Binder substitutions on a helical face of Ascovirus sulfhydryl oxidase

The surface covered by this binder was a largely helical patch on the sulfhydryl oxidase of Ascovirus, with a few loop residues completing the site. Enzymes of this kind oxidize thiols to form disulfide bonds.

The target sequence was: MFLKANNSFKKNYNGPEWWGPHYWYFLHWHADLNVSHGDARSRNEVAWLLRNVHSVLPCASCAHEAYTYSSSHRVQFPHVVHNPELNVIYWRDMHNAVNRRLGKPIVVIAPVRRDYSFATWWSHCSVVVTACCEDFGSRSDSLDTCLTFIDIVLDSYRMMVDVNLSESVAVIEAKRNLFTNIRTNGRLRAMRKFCADIFDIVQHAASS

The binder was a 66-residue miniprotein with two helices, and it started as: MRLSKEERKKERKKLEKELQELWDKMMELKDKDDDESKNEKSKLQQEYWKIFAKLEKVDKQDEEDE

The predicted pose of the binder on its target:
Amino acid sequence: MFLKANNSFKKNYNGPEWWGPHYWYFLHWHADLNVSHGDARSRNEVAWLLRNVHSVLPCASCAHEAYTYSSSHRVQFPHVVHNPELNVIYWRDMHNAVNRRLGKPIVVIAPVRRDYSFATWWSHCSVVVTACCEDFGSRSDSLDTCLTFIDIVLDSYRMMVDVNLSESVAVIEAKRNLFTNIRTNGRLRAMRKFCADIFDIVQHAASS
Amino acid sequence: MRLSKEERKKERKKLEKELQELWDKMMELKDKDDDESKNEKSKLQQEYWKIFAKLEKVDKQDEEDE
């Protein structure tokens, strides 16, 4: 199923109950694939996610709680990066810490992601890209963290299929156009256009 | 400007205290849905991200030293 970035995703993602499962899906997906298909590049992405995922959550209070968790586990990060099975456990434990605080059921076993189809991947990651872009469009701090995160999201497709979206000419050009568009159309509108460009690029790659 | 290791420790503590104060204020308003509360939450979130960006600079300098 292909989705278009549009006004249905404005600021109406309605908090973490809507976007949260998709962020969790991506994090568990990336961790699972790093066990079976990991390389030096994906381990660098693990290191980045461990240190920075809180910065890309579209909710400041959610980001605060995630930062607190990451800070209390920072001494473990070299071990988590080196051992992909520990990385799977890290995200399971973080997910369960959040669920415990919210009164949700504890996941005894890490979520299993067995459907590696493009349709399933994109149904979750399109929401992640949209929520991240919309949030950073409304913020005033640097876009660097958002753009790095989106590169990692797009790169997770490479781990399953030998297509490197994050380094494609089209994505590089979309980033260049984003900064030009910020100057002419304002940050929020430019980020929404960038999101639409990413949707077009991903869906075009899937049709080829 | 790059801070020394000791300067980064002091800056981190200062920034984390500021973030905690903003978080506490946001939590006081979490269940309020009137327009004034929504506007205040938005202002607190913008300030939160501003302070958080400073903390990210400190974190990046720590990464460079590792």

All structures here were predicted, and each effect on binding was a computed judgment of the modelled interface, not a measurement. In each round a script made one substitution in the template, meaning the best design so far, and the variant was compared with it. The starting design could not be placed on the target with any confidence.

Round 1 made E56S in the binder's second helix, and the modelled interaction stayed about the same. Serine removed a negative charge and shortened the side chain, but neither version had a reliable position on the target, so there were no contacts to interpret. The starting design remained the template.

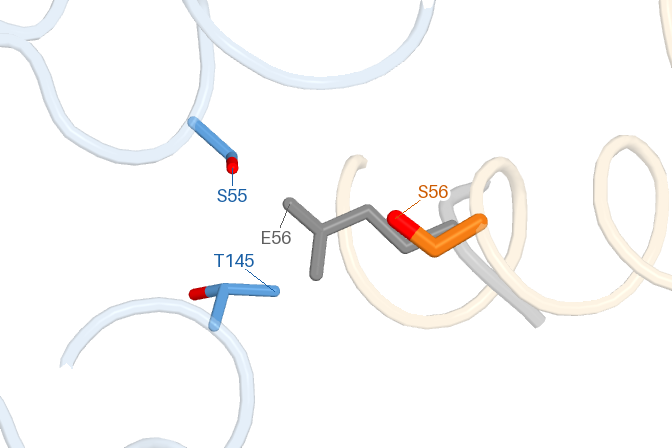
E56S is shown with the old side chain in gray, the new one in orange, and target residues S55 and T145 in blue. Throughout, dashed lines are the polar contacts of just the one model drawn; the discussion ignores those that don't recur across predictions.

In round 2, E16I in the first helix was disfavored by the calculation and was dropped. A charged side chain able to accept hydrogen bonds had become a branched hydrocarbon. With the placement uncertain both before and after, the loss could not be traced to a particular contact.

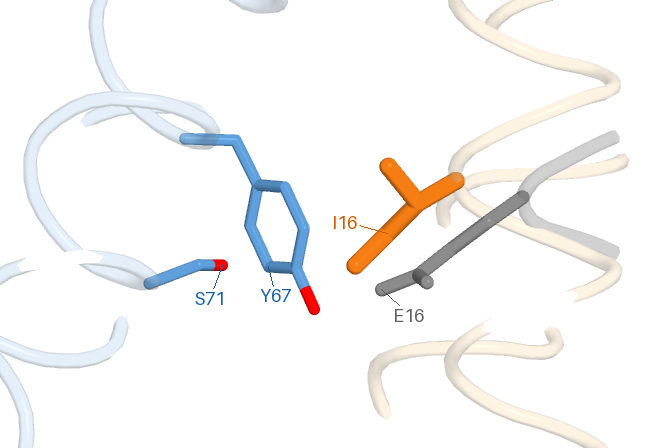
E16I is shown with target residues Y67 and S71.

Round 3 tried E66D, in the loop at the binder's C terminus, and the calculation was indifferent to it. The substitution kept the charge and removed one methylene group. The binder still had no dependable pose, and the template was unchanged.

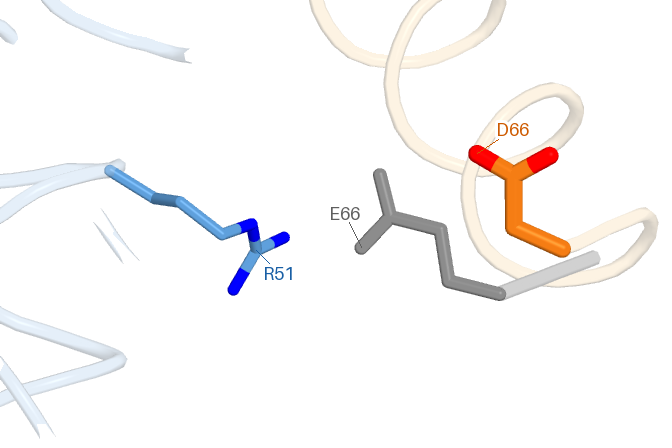
E66D is drawn alongside target residue R51.

With D59L in round 4, the modelled interaction got stronger. The binder now took up a well-defined pose, in which the new leucine on the second helix rested against target Y67. Leucine probably offered that aromatic ring a better surface than a small, heavily hydrated carboxylate could, and its greater preference for helices may also have helped. D59L was carried forward as the new template.

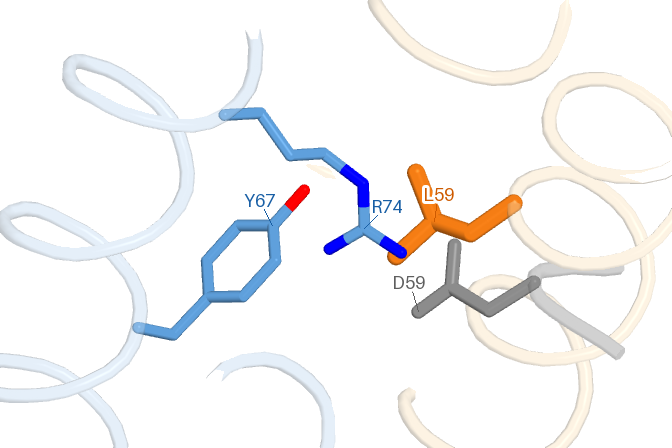
D59L appears with target residues Y67 and R74.

Round 5 introduced E56M, which left the modelled interaction essentially unchanged. The glutamate had only grazed target S55. Methionine brushed target R51, N52, H54 and S55, and binder F52 came to lie against target S55 as well. These light contacts along a polar stretch apparently added little, and the template kept its glutamate.

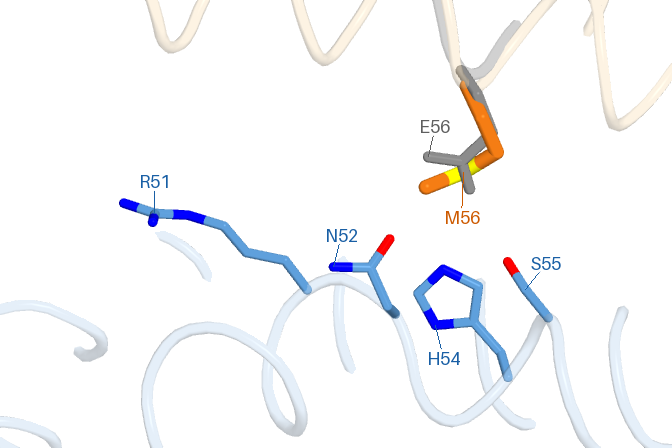
E56M is shown with target residues R51, N52, H54 and S55.

Q45R, in round 6, was strongly disfavored by the calculation. In the template, this second-helix glutamine lay against target A60 and hydrogen-bonded to its backbone. With arginine, the binder could no longer be placed reliably. A backbone partner has little freedom to adjust, so the longer, charged side chain may have been unable to meet it with the same geometry. The substitution was discarded.

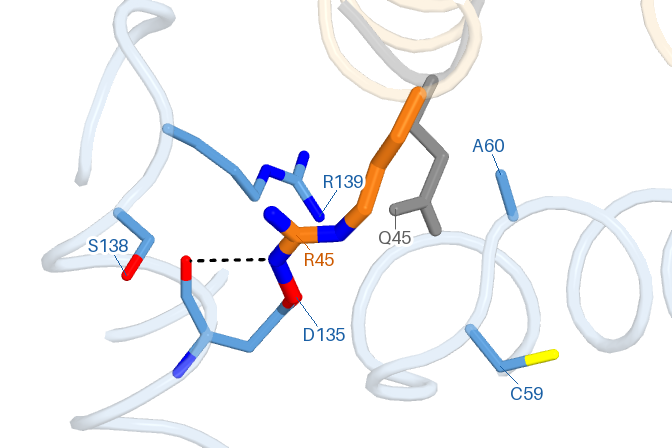
Q45R is drawn with target residues C59, A60, D135, S138 and R139.

Round 7 put Q45V at the same position, and the modelled interaction got weaker. Valine has no side-chain group that could replace the hydrogen bond to the target A60 backbone, and the pose again became uncertain. Taken with arginine, this suggested that both the reach and the amide of glutamine mattered. The template retained it.

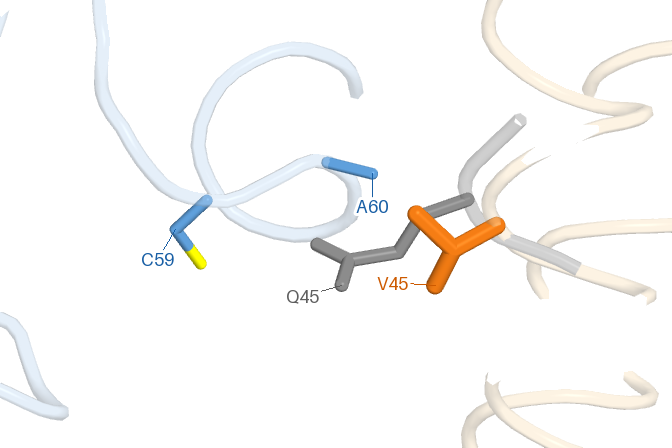
Q45V appears with target residues C59 and A60.

In round 8, W49E made the modelled interaction much weaker. The tryptophan, one helical turn beyond binder Q45, had spread across target S55, A60, A63 and R139, whereas the glutamate variant had no trustworthy pose. Small residues such as alanine and serine leave room for a broad ring to lie close to a helix. Glutamate presumably could not cover that surface, whatever attraction it might have had for the arginine, and it was not kept.

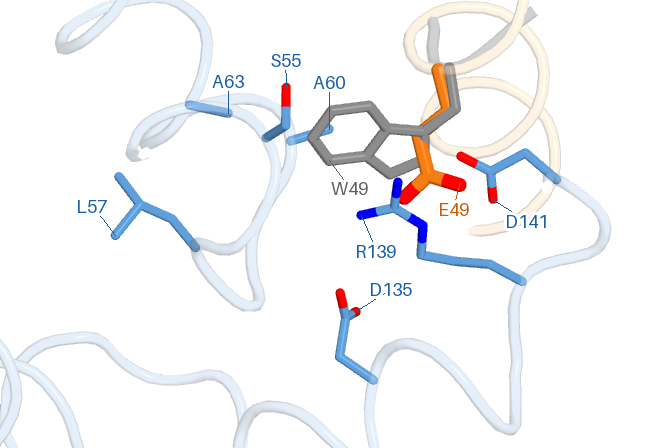
W49E is laid onto the template's pose, with target residues S55, L57, A60, A63, D135, R139 and D141.

Round 9 tested E56Q, and the calculation showed no real preference. Where glutamate had made glancing contact with target S55, glutamine formed hydrogen bonds to target N52 and H54, while binder F52 settled against target S55. The new bonds may have done little more than replace bonds to water, as often happens at exposed positions. The template stayed as it was.

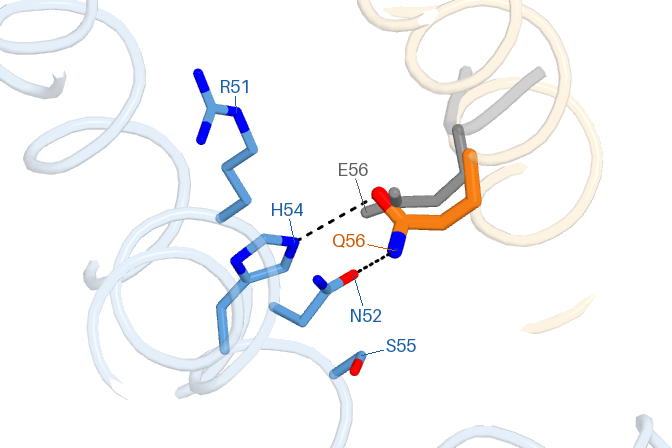
E56Q is drawn with target residues R51, N52, H54 and S55.

W49Q followed in round 10 and was heavily disfavored by the calculation. Without the ring that had covered target S55, A60, A63 and R139, the binder lost its defined placement. Because glutamine is neutral, charge alone was unlikely to explain the earlier glutamate result. The missing aromatic surface was the simpler explanation for both, and tryptophan stayed.

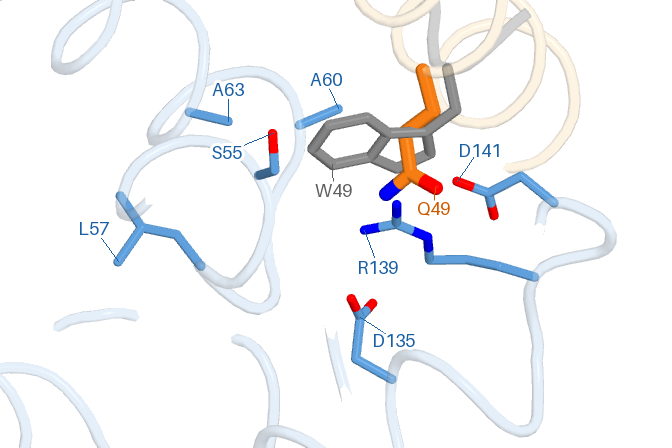
W49Q is superimposed on the template's pose, with target residues S55, L57, A60, A63, D135, R139 and D141.

Round 11 made E56K, which was favored by the calculation. Lysine kept the faint contact that glutamate had with target S55 and added an equally faint one with target N52. Elsewhere, binder Q46 gained a hydrogen bond to the backbone of target S138. Since the neutral replacements had made no difference, the positive charge may have mattered, but lysine's own contacts did not explain the gain. The template became E56K/D59L.

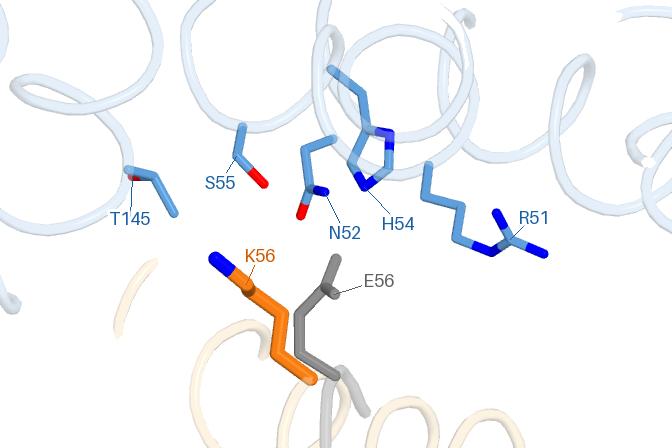
E56K is shown with target residues R51, N52, H54, S55 and T145.

Round 12 applied W49E to this new template, and the modelled interaction got far weaker. Tryptophan had still been lying over target S55, A60, A63 and R139, and its replacement again left the pose unresolved. Whatever binder K56 contributed, it did not make the ring dispensable, and the variant was set aside.

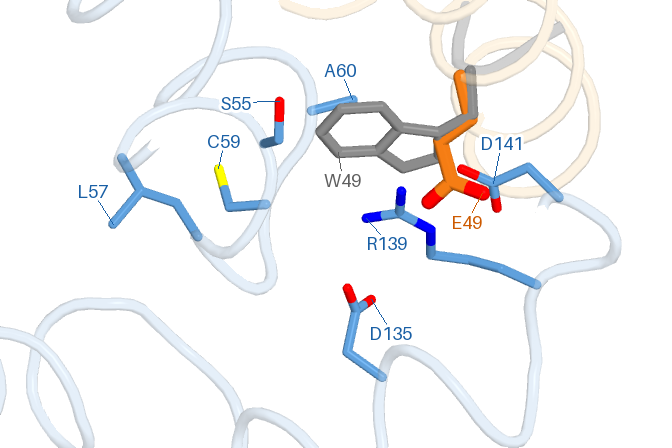
W49E is overlaid on the template's pose, with target residues S55, L57, C59, A60, D135, R139 and D141.

In round 13, E16I was strongly disfavored by the calculation. Unlike in round 2, the original contacts could now be read: the glutamate lay against target Y67 and hydrogen-bonded to it. Isoleucine could not form that bond, and the variant had no reliable placement. The tyrosine thus seemed to favor a polar partner at binder position 16 as well as a nonpolar one at position 59. Glutamate was retained.

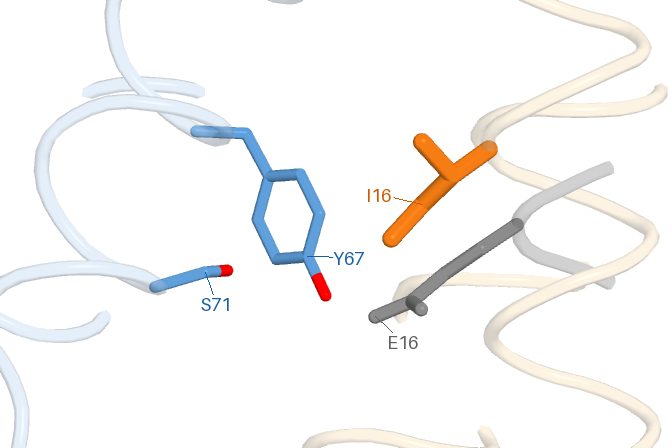
E16I appears with target residues Y67 and S71.

Round 14 brought Q45Y, and the modelled interaction became much weaker. Glutamine's close contact with target A60, including the backbone hydrogen bond, gave way to an uncertain pose. Tyrosine can form hydrogen bonds, but its hydroxyl sits at the far end of a rigid ring and probably could not occupy the amide's place. As with arginine and valine, the substitution was not carried forward.

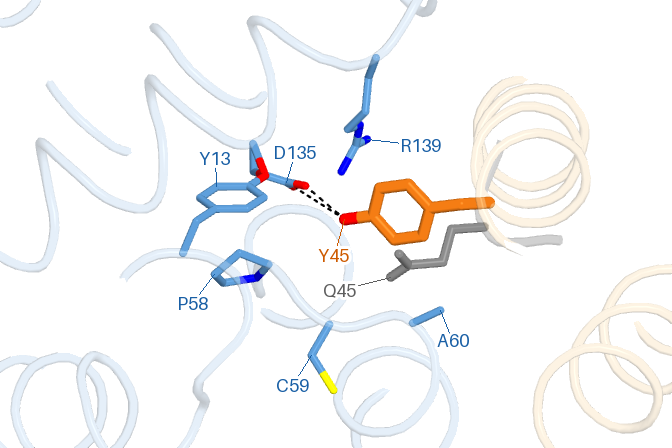
Q45Y is drawn with target residues Y13, P58, C59, A60, D135 and R139.

W49H, in round 15, was disfavored by a wide margin in the calculation. Histidine preserved an aromatic ring and a ring nitrogen, yet the binder lost the defined pose in which tryptophan had spanned target S55, A60, A63 and R139. The position appeared to need the size and hydrophobicity of the indole, which none of the smaller, more polar replacements supplied. The template was unchanged.

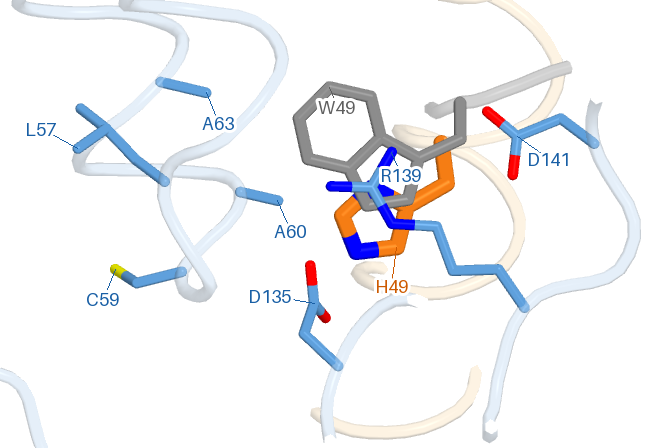
W49H is shown with target residues L57, C59, A60, A63, D135, R139 and D141.

Round 16 made W23Y in the first helix, and the modelled interaction got much stronger. Tryptophan had rested on target S61, H64 and E65, with a hydrogen bond to the S61 backbone. Tyrosine covered the same residues but hydrogen-bonded to target E65 instead. A phenolic hydroxyl is a good donor to a carboxylate, so the gain plausibly came from a better polar partner with the packing preserved. The template became W23Y/E56K/D59L.

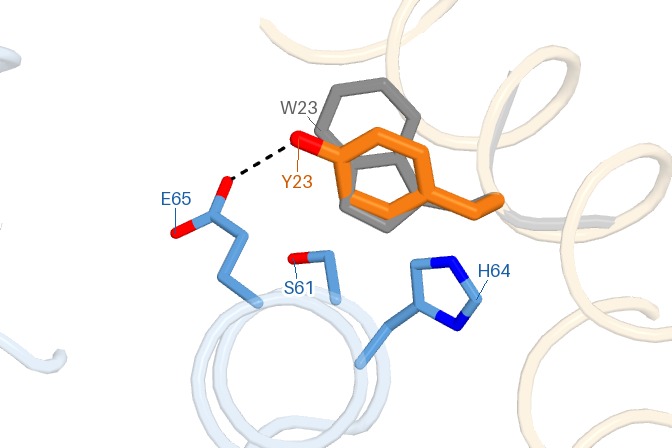
W23Y appears with target residues S61, H64 and E65.

In round 17, L19H on the first helix was strongly disfavored by the calculation. Leucine and histidine both only skimmed target H64, and binder Y48 even gained a hydrogen bond to that residue's backbone, so the contacts did not account for the loss. One possibility was that leucine supported the packing between the binder's own helices, where a polar ring would fit poorly. Leucine was kept.

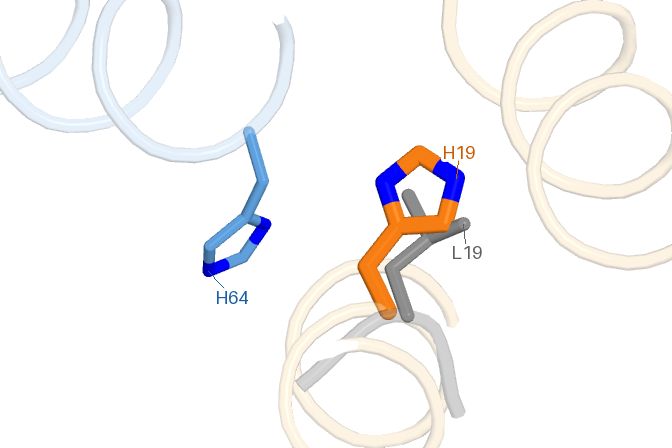
L19H is drawn alongside target residue H64.

Round 18 tried Y48N in the second helix, and the modelled interaction got far weaker. Tyrosine had lain against target A60 and H64 and hydrogen-bonded to the histidine, while asparagine reached only A60. The hydrogen bonds from binder Q20 to target H64 and from binder Q45 to the target A60 backbone also disappeared, and binder F52 shifted from target S55 to A63. The large ring therefore seemed to hold neighboring contacts in register, and it stayed in the template.

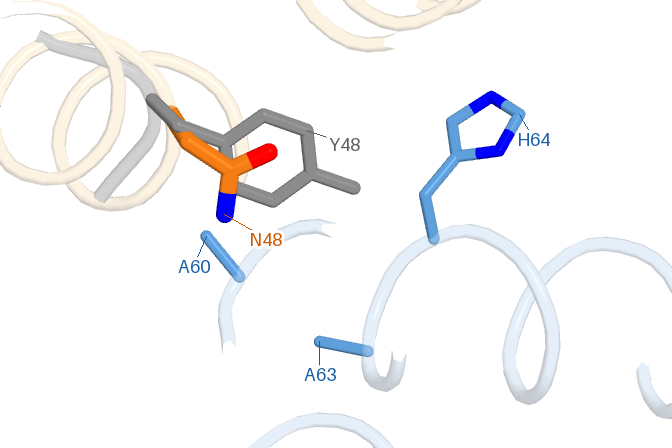
Y48N is shown with target residues A60, A63 and H64.

The best design overall was W23Y/E56K/D59L, which the calculation favored far above the start and which had a confidently predicted interface. Its sequence was: MRLSKEERKKERKKLEKELQELYDKMMELKDKDDDESKNEKSKLQQEYWKIFAKLKKVLKQDEEDE

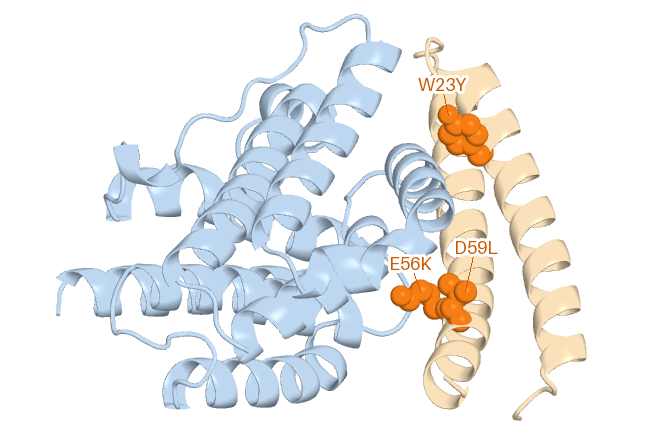
The whole final complex is shown with the target in pale blue, the binder in pale orange, and the side chains changed by W23Y/E56K/D59L as orange spheres.

What the predictions favored against this target was aromatic cover over its helical surface, supported by well-placed hydrogen bonds. On the binder's second helix, that meant a broad tryptophan at position 49 over target S55, A60, A63 and R139, a tyrosine at 48 reaching target H64, and a glutamine at 45 meeting the target A60 backbone. On the first helix, tyrosine was preferred to tryptophan at position 23, where it could bond to target E65. Target Y67 was best served by a nonpolar leucine at binder position 59 and a hydrogen-bonding glutamate at 16, although in the final model the nonpolar contacts with that ring came from binder F52 and L55, leaving the lasting role of L59 less certain.

The predictions also favored lysine at binder position 56, which hydrogen-bonded to target N52 in the final model, and leucine over histidine at 19, though the reasons were unclear in both cases. Binder R12, Q20, M26, F52, L55 and E63 all contacted the target but were never varied, so their preferences remained unknown. The changes to avoid, by these calculations, were smaller polar side chains at binder positions 48 and 49, branched hydrocarbons in place of the hydrogen-bonding groups at 16 and 45, and bulkier replacements for the glutamine at 45.